Student: The target is a DUF2383 domain-containing protein from Sphingomonas sp. YR710, possibly just one domain of it: MGEQREHPAVIGLLIGVTRKMIDSAIAFEVAASEARNFSYYAVLEQRASERRLVATRFQSLLRSLGHRPPLRGTFMALARRVIGRILHRLFANEAIIIGLFNRAEEKSVASFEELLNHRDISERTRAVIEHEYKSVSDGYIMFQELEAELTHRNLGGDW

The starting minibinder is: MSRRRRRRAARARREIERRLAELIAVLEEAIRRGGGGDEEISREKERLADAVLASPDEEIDLLGAAAGLLMKMAEDPEDILLVARTLREKIRRL

The predicted pose of the binder on its target:
């Protein structure tokens, strides 16, 4: 078996996206824990689960390419402190929190697109990333709909 | 709260306010220029996180942890600025 090769620039981008997926999973888990009694809990938990799966698959890809993947995000110490309704202490309006997440999801989609459009990306790596791109892109659309729903609810329900 | 803990809390709070002022200034400049300052923004975010972690005040620690999470998620300078200004306002009301 020959050693698998990938352009260093592509590896750097993949490491970055992997870390984003780990951090995103943690953020969605925290948001889900705050929303446990609300109708959108399932959406947040599903996003968290999907981000953990994407991260796992990218870690496996990085290992197969001969690289040590990021195993932890940058939020580990903060995550231990974000139990209970901590996000709501900062922003009481859930639409603001979801909007921040929605714009972060947009950046995640853009990061996948940068990888997919990289001229030096191998076909093997492209195929793996394309599979996960659909999940992330579908999640972004779903999150935009949630933000719109929460914004509409605040205008209609409180008027 | 003991006198020693109050002094530590006051010092930590002043450091947090200093780091917030610096982060807000860097963000405002980046927004006014239409970009740039990514390294400086990242550095000031880390300094703020360190200052929050050093605080013995539980409410500041919780607020700072929430802000830290949101600032890591929000990558856009305008969103980071919103979180930083909100954190500053919440701390000032304590």
């Amino acid at each position: 078996m020959g050693e698998q090769r990938e352009h260093p620039a592509v590896i750097g981008l993949l490491i970055g996206v992997t870390r984003k997926m780990i951090d995103s999973a943690i953020a969605f888990e925290v948001a889900a824990s705050e929303a446990r009694n609300f109708s959108y809990y399932a959406v947040l938990e599903q996003r968290a689960s999907e981000r953990r799966l994407v991260a796992t698959r990218f870690q496996s890809l990085l290992r197969s390419l001969g690289h040590r993947p990021p195993l932890r995000g940058t939020f580990m110490a903060l995550a231990r402190r974000v139990i209970g309704r901590i996000l709501h202490r900062l922003f009481a309006n859930e639409a603001i929190i979801i909007g921040l997440f929605n714009r972060a999801e947009e950046k995640s989609v853009a990061s996948f697109e940068e990888l997919l459009n990289h001229r030096d990306i191998s076909e093997r790596t492209r195929a793996v990333i394309e599979h996960e791109y659909k999940s992330v892109s579908d999640g972004y659309i779903m999150f935009q709909e949630l933000e719109a729903e929460l914004t509409h609810r605040n205008l209609g329900g409180d008027w | 709260m003991s006198r020693r803990r109050r002094r530590r809390a006051a010092r930590a709070r002043r450091e947090i306010e200093r780091r917030l002022a610096e982060l807000i200034a860097v963000l405002e400049e980046a927004i006014r220029r239409g970009g740039g300052g990514d390294e400086e923004i990242s550095r000031e975010k880390e300094r703020l996180a360190d200052a929050v972690l050093a605080s013995p005040d539980e409410e500041i620690d919780l607020l700072g942890a929430a802000a830290g999470l949101l600032m890591k998620m929000a990558e856009d300078p305008e969103d980071i600025l919103l979180v930083a200004r909100t954190l500053r306002e919440k701390i000032r009301r304590l």

Tutor: Every structure and every effect on binding we discuss is computed rather than measured.

Student: In the binder's third helix, Asp61 lies against the target's Arg81 and forms a salt bridge with it. Does D61S loosen the predicted hold?

Tutor: No, the predicted hold becomes firmer. Ser61 hydrogen-bonds to the same arginine, and the binder's Ala49 and Leu53 now meet the target's Leu78. A small, neutral side chain may let the neighbouring helix settle closer. This candidate becomes the incumbent.

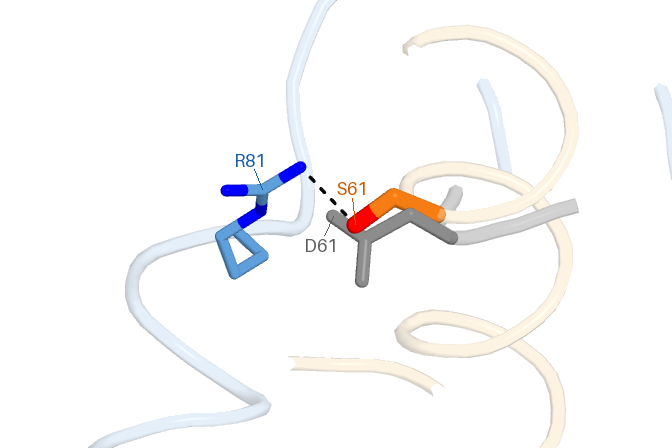
D61S beside the target's Arg81, with the old side chain gray, the new one orange and the target's residues blue. Here and below, any dashes link polar atoms that lie close in one sampled model; the text counts only contacts that most of the models share.

Student: Next door, the binder's Leu62 touches the target's Arg81, Ile83 and Ile86. Is L62R expected to increase affinity?

Tutor: Yes, a large increase is expected. Arg62 lies along both isoleucines and hydrogen-bonds to the backbone of Ile83. The site probably suits a long, flexible side chain that offers a greasy stem and a charged tip. L62R joins D61S in the incumbent.

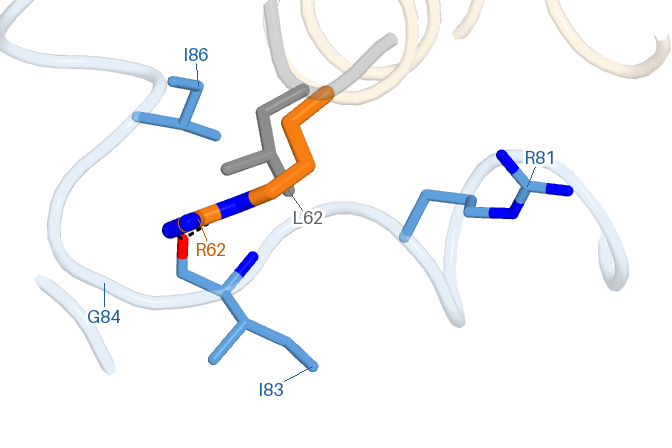
L62R with the target's Arg81, Ile83, Gly84 and Ile86.

Student: Take that Arg62, with its contacts to the target's Ile83 and Ile86. How would you categorise R62I: enhancing, reducing or neutral for predicted affinity?

Tutor: Strongly reducing. Ile62 keeps Ile86 but loses Ile83, and several contacts made by other binder residues disappear. A short, branched side chain apparently lacks the reach or polar end this site favors. Arg62 stays.

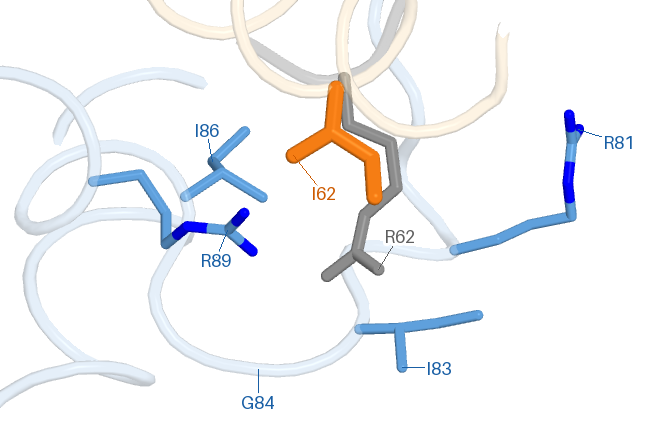
R62I with the target's Arg81, Ile83, Gly84, Ile86 and Arg89.

Student: Thr86, in the binder's fourth helix, rests on the target's Leu90 and Phe91. Hypothetically, would T86I make binding worse or better?

Tutor: Worse, by prediction. Ile86 in the binder touches the same two residues, so the extra hydrophobic bulk finds no new partner. The contacts don't explain the drop.

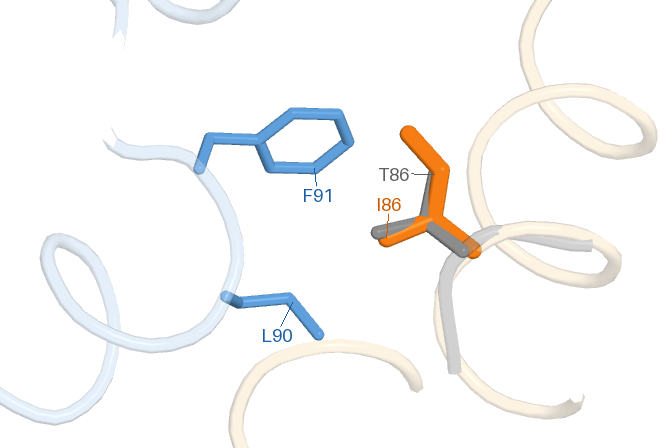
T86I with the target's Leu90 and Phe91.

Student: The binder's Leu70, in the third helix, sits against the target's Leu87 and Phe91. If I were to order L70V, should I expect better or worse binding than the incumbent's?

Tutor: Worse; predicted binding drops. Val70 only grazes the target's Leu87, Leu100 and Phe101, and loses Phe91. Valine is probably too short to fill this hydrophobic space as leucine does.

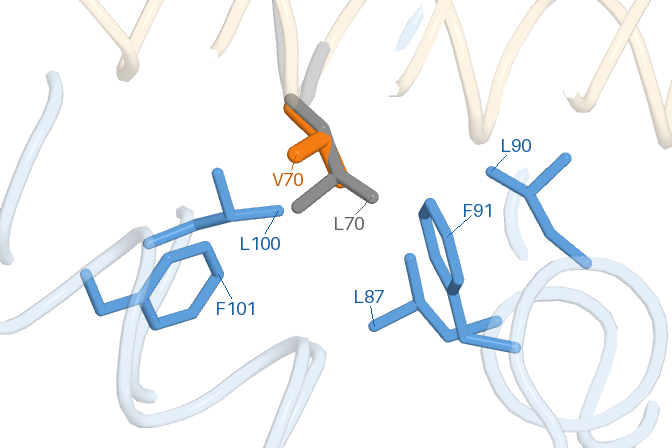
L70V with the target's Leu87, Leu90, Phe91, Leu100 and Phe101.

Student: Back to the binder's Arg62, which lies on the target's Ile83 and Ile86 and bonds to the Ile83 backbone. Does R62K weaken the modelled hold?

Tutor: No, the modelled hold is about the same. Lys62 covers both isoleucines without the hydrogen bond, so that bond looks dispensable. Length and a positive tip, which lysine and arginine share and leucine and isoleucine lack, seem to matter more. The incumbent keeps arginine.

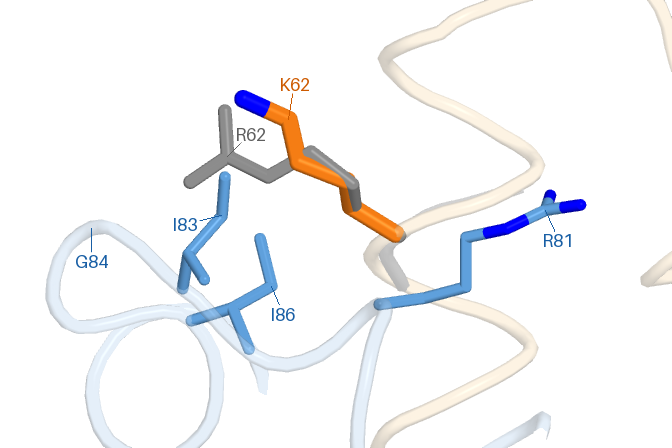
R62K with the target's Arg81, Ile83, Gly84 and Ile86.

Student: The binder's neighbouring Leu63 contacts the target's Ile86 and Leu90. Is L63A expected to raise affinity?

Tutor: No; a large decrease is expected. Ala63 hardly reaches either residue, and the binder's Glu59 stops packing against the target's Arg89. A lone methyl group likely leaves this greasy patch poorly covered.

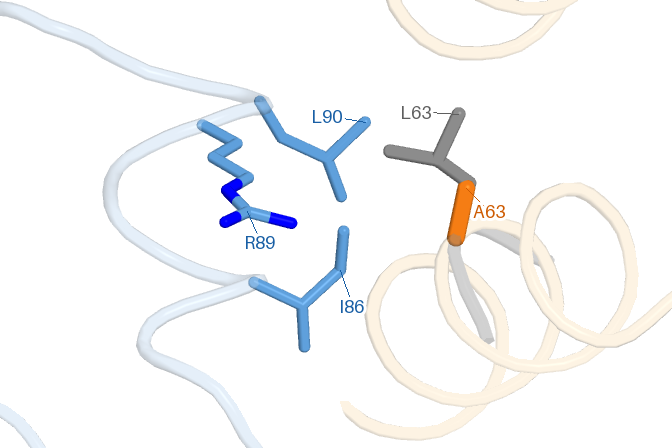
L63A with the target's Ile86, Arg89 and Leu90.

Student: One turn along, the binder's Ala66 meets the target's Val82 and Ile86. Is A66F predicted to be affinity-enhancing, affinity-reducing or neutral?

Tutor: Affinity-reducing. Phe66 adds the target's Val30, Leu87 and Leu90 to its partners, but the binder's Leu63 loses the target's Ile86, and its Leu70 loses Leu87. The ring may crowd a place where the helix needs to lie close.

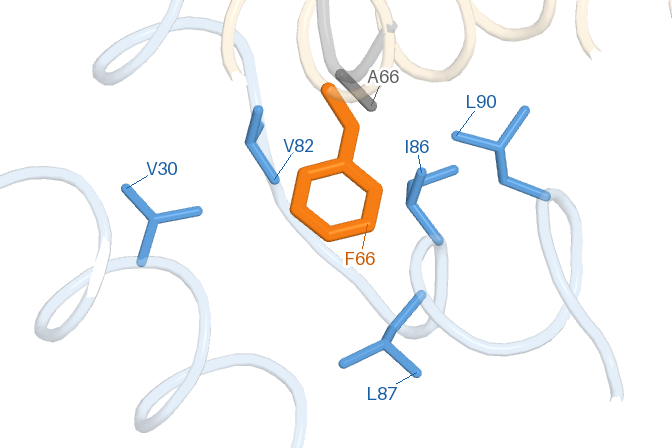
A66F with the target's Val30, Val82, Ile86, Leu87 and Leu90.

Student: Consider the binder's Leu63 again, on the target's Ile86 and Leu90. Would L63F make predicted binding worse or better?

Tutor: Much worse. Phe63 keeps both partners and adds the target's Arg89, yet the binder's second helix loses its contacts with the target's Ala77 and Leu78. The ring may shift how the binder sits. With alanine also faring badly, this position seems to need leucine's size and shape.

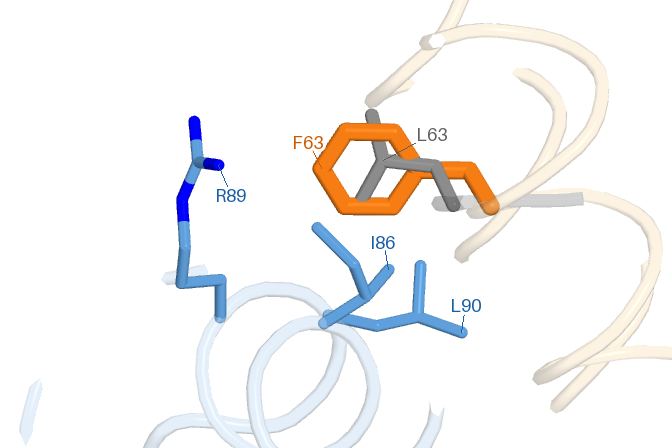
L63F with the target's Ile86, Arg89 and Leu90.

Student: Leu82, in the binder's fourth helix, leans on the target's Phe91. Would an L82E variant be expected to bind better or worse than the incumbent?

Tutor: Far worse, in the prediction. No reliable bound arrangement emerges, so I can't describe the new contacts. Plausibly, a charged carboxylate is a poor substitute for leucine against an aromatic ring.

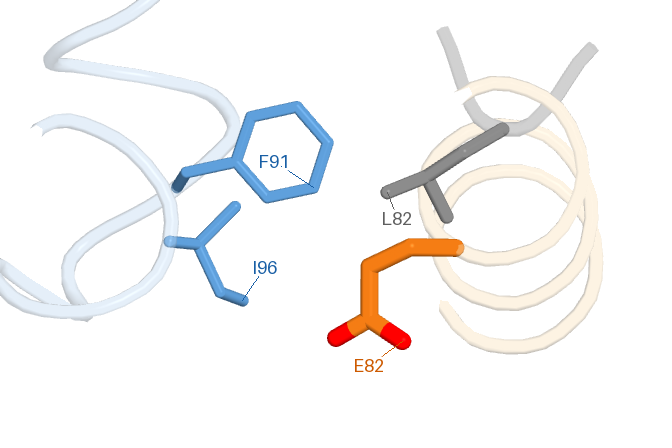
L82E with the target's Phe91 and Ile96.

Student: Arg5, in the binder's first helix, has no consistent contact with the target. Does R5L reduce the predicted hold?

Tutor: No, the predicted hold is essentially unaffected. Leu5 finds no steady partner either, presumably because the position lies away from the interface. The change isn't kept.

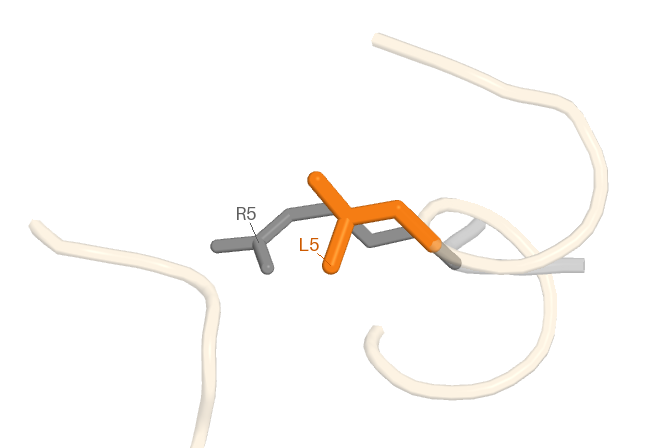
R5L, with no target residue near enough to be drawn.

Student: In the binder's second helix, Leu53 touches the target's Ala77, Leu78 and Arg81, with a backbone hydrogen bond to Arg81. Should L53Q increase computed affinity?

Tutor: No; a decrease is expected. Gln53 merely brushes Arg81, and the binder's Ala49 loses the target's Leu78. A polar amide seems unable to hold this helix against the nonpolar patch.

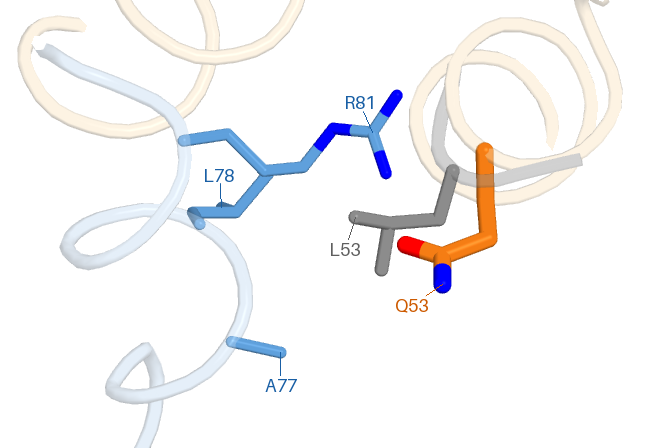
L53Q with the target's Ala77, Leu78 and Arg81.

Student: Return to the binder's Leu70, against the target's Leu87 and Phe91. Which category does L70M fall into for predicted affinity?

Tutor: Affinity-reducing. Met70 keeps both partners and also reaches the target's Ile97 and Leu100, so lost contacts don't account for it. Methionine's flexibility may carry a cost. Together with the valine result, this suggests leucine's particular shape fits best of the three.

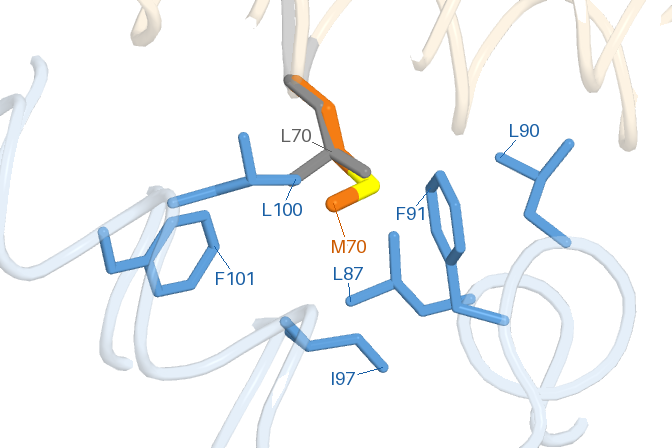
L70M with the target's Leu87, Leu90, Phe91, Ile97, Leu100 and Phe101.

Student: The binder's Ala65, in the third helix, lies against the target's Leu78 and Arg81. Would A65G make modelled binding worse or better?

Tutor: Neither, to any clear degree. Gly65 only skims those two and the target's Val82, which suggests the methyl group contributes little. The incumbent retains alanine.

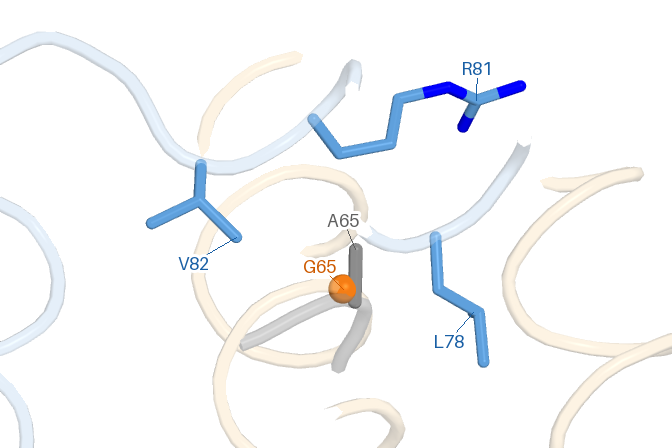
A65G with the target's Leu78, Arg81 and Val82.

Student: The binder's Ala66 still contacts the target's Val82 and Ile86. Suppose I ordered A66M: is it predicted to bind better or worse than the incumbent?

Tutor: Worse; predicted binding falls. Met66 reaches the same target residues as phenylalanine did, adding Val30, Leu87 and Leu90. Since a flexible chain and a rigid ring both lose ground, bulk itself is the likely problem.

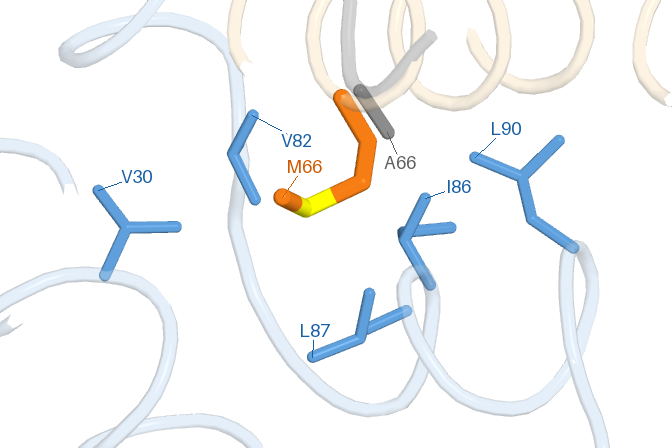
A66M with the target's Val30, Val82, Ile86, Leu87 and Leu90.

Student: Ala49, in the binder's second helix, touches the target's Leu78. Does A49I weaken the predicted hold?

Tutor: No, it is predicted to stay about level. Ile49 still touches only Leu78, while the binder's Met73 loses the target's Ala27. The position seems to tolerate a larger side chain without profiting from it, and alanine stays.

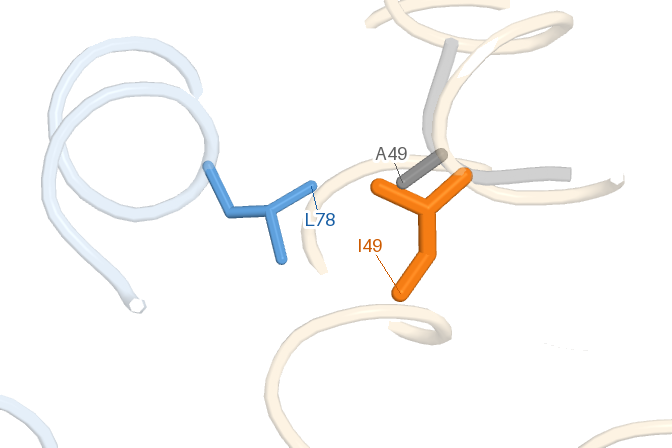
A49I with the target's Leu78.

Student: Ala74, in the loop after the binder's third helix, makes no lasting contact with the target. Is A74Q expected to increase affinity?

Tutor: Yes, an increase is expected. Gln74 lies against the target's Leu100 and hydrogen-bonds to its backbone. Glutamine probably spans a gap that alanine cannot, with an amide suited to the backbone it meets. This candidate becomes the incumbent.

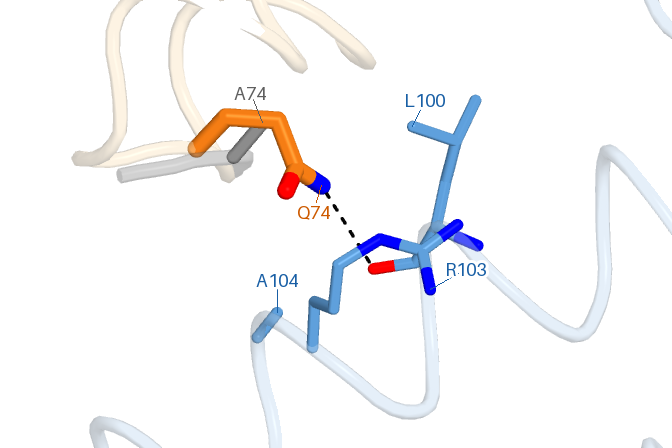
A74Q with the target's Leu100, Arg103 and Ala104.

Student: Which design is best overall?

Tutor: The one carrying D61S+L62R+A74Q. It is predicted to bind far better than the starting design, with a confidently modelled interface. Its sequence is: MSRRRRRRAARARREIERRLAELIAVLEEAIRRGGGGDEEISREKERLADAVLASPDEEISRLGAAAGLLMKMQEDPEDILLVARTLREKIRRL

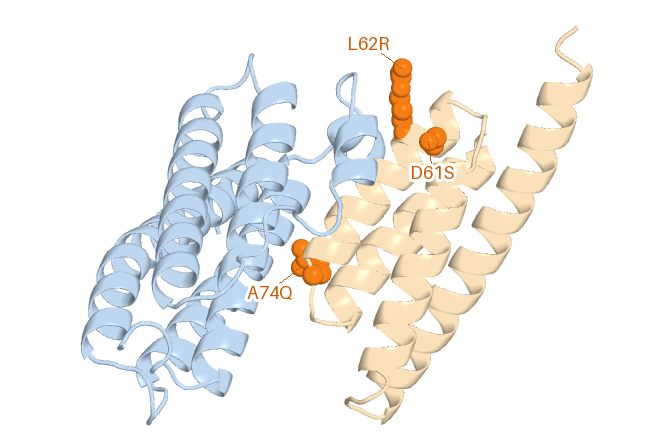
The whole final complex, with the target pale blue, the binder pale orange and the side chains that differ from the start as orange spheres.

Student: So what does this target want from a binder?

Tutor: The predictions favor close-fitting hydrophobic contacts, with polar side chains around them. On the binder, leucines carry much of the interface: Leu53 on the target's Ala77 and Leu78, Leu63 on its Ile86, Leu70 on its Leu87 and Phe91, and Leu82 on its Phe91. Binder position 66 does best staying small, and position 86 does better with threonine than isoleucine.

The predicted gains come from serine at binder position 61, facing the target's Arg81; a long, positive side chain at 62, near its Ile83 and Ile86; and glutamine at 74, reaching its Leu100 backbone. In the final model Arg62 retains only the Ile86 contact, another reason not to rely on its hydrogen bond.

The binder's Met73 also nestles among the target's Ala27, Phe75, Phe101 and Ala104, while its Glu59, Glu75, Asp76 and Asp79 pair with the target's Arg89, Lys20, Lys107 and Arg103, respectively. No candidate changes these, so their importance is untested. Binder positions 5, 49 and 65 seem indifferent to the changes tried.

The predictions argue against shrinking or enlarging the leucines at 63 and 70, putting polar or charged groups at 53 or 82, using a short hydrophobic side chain at 62, and adding bulk at 66. Touching more of the target does not by itself improve predicted binding.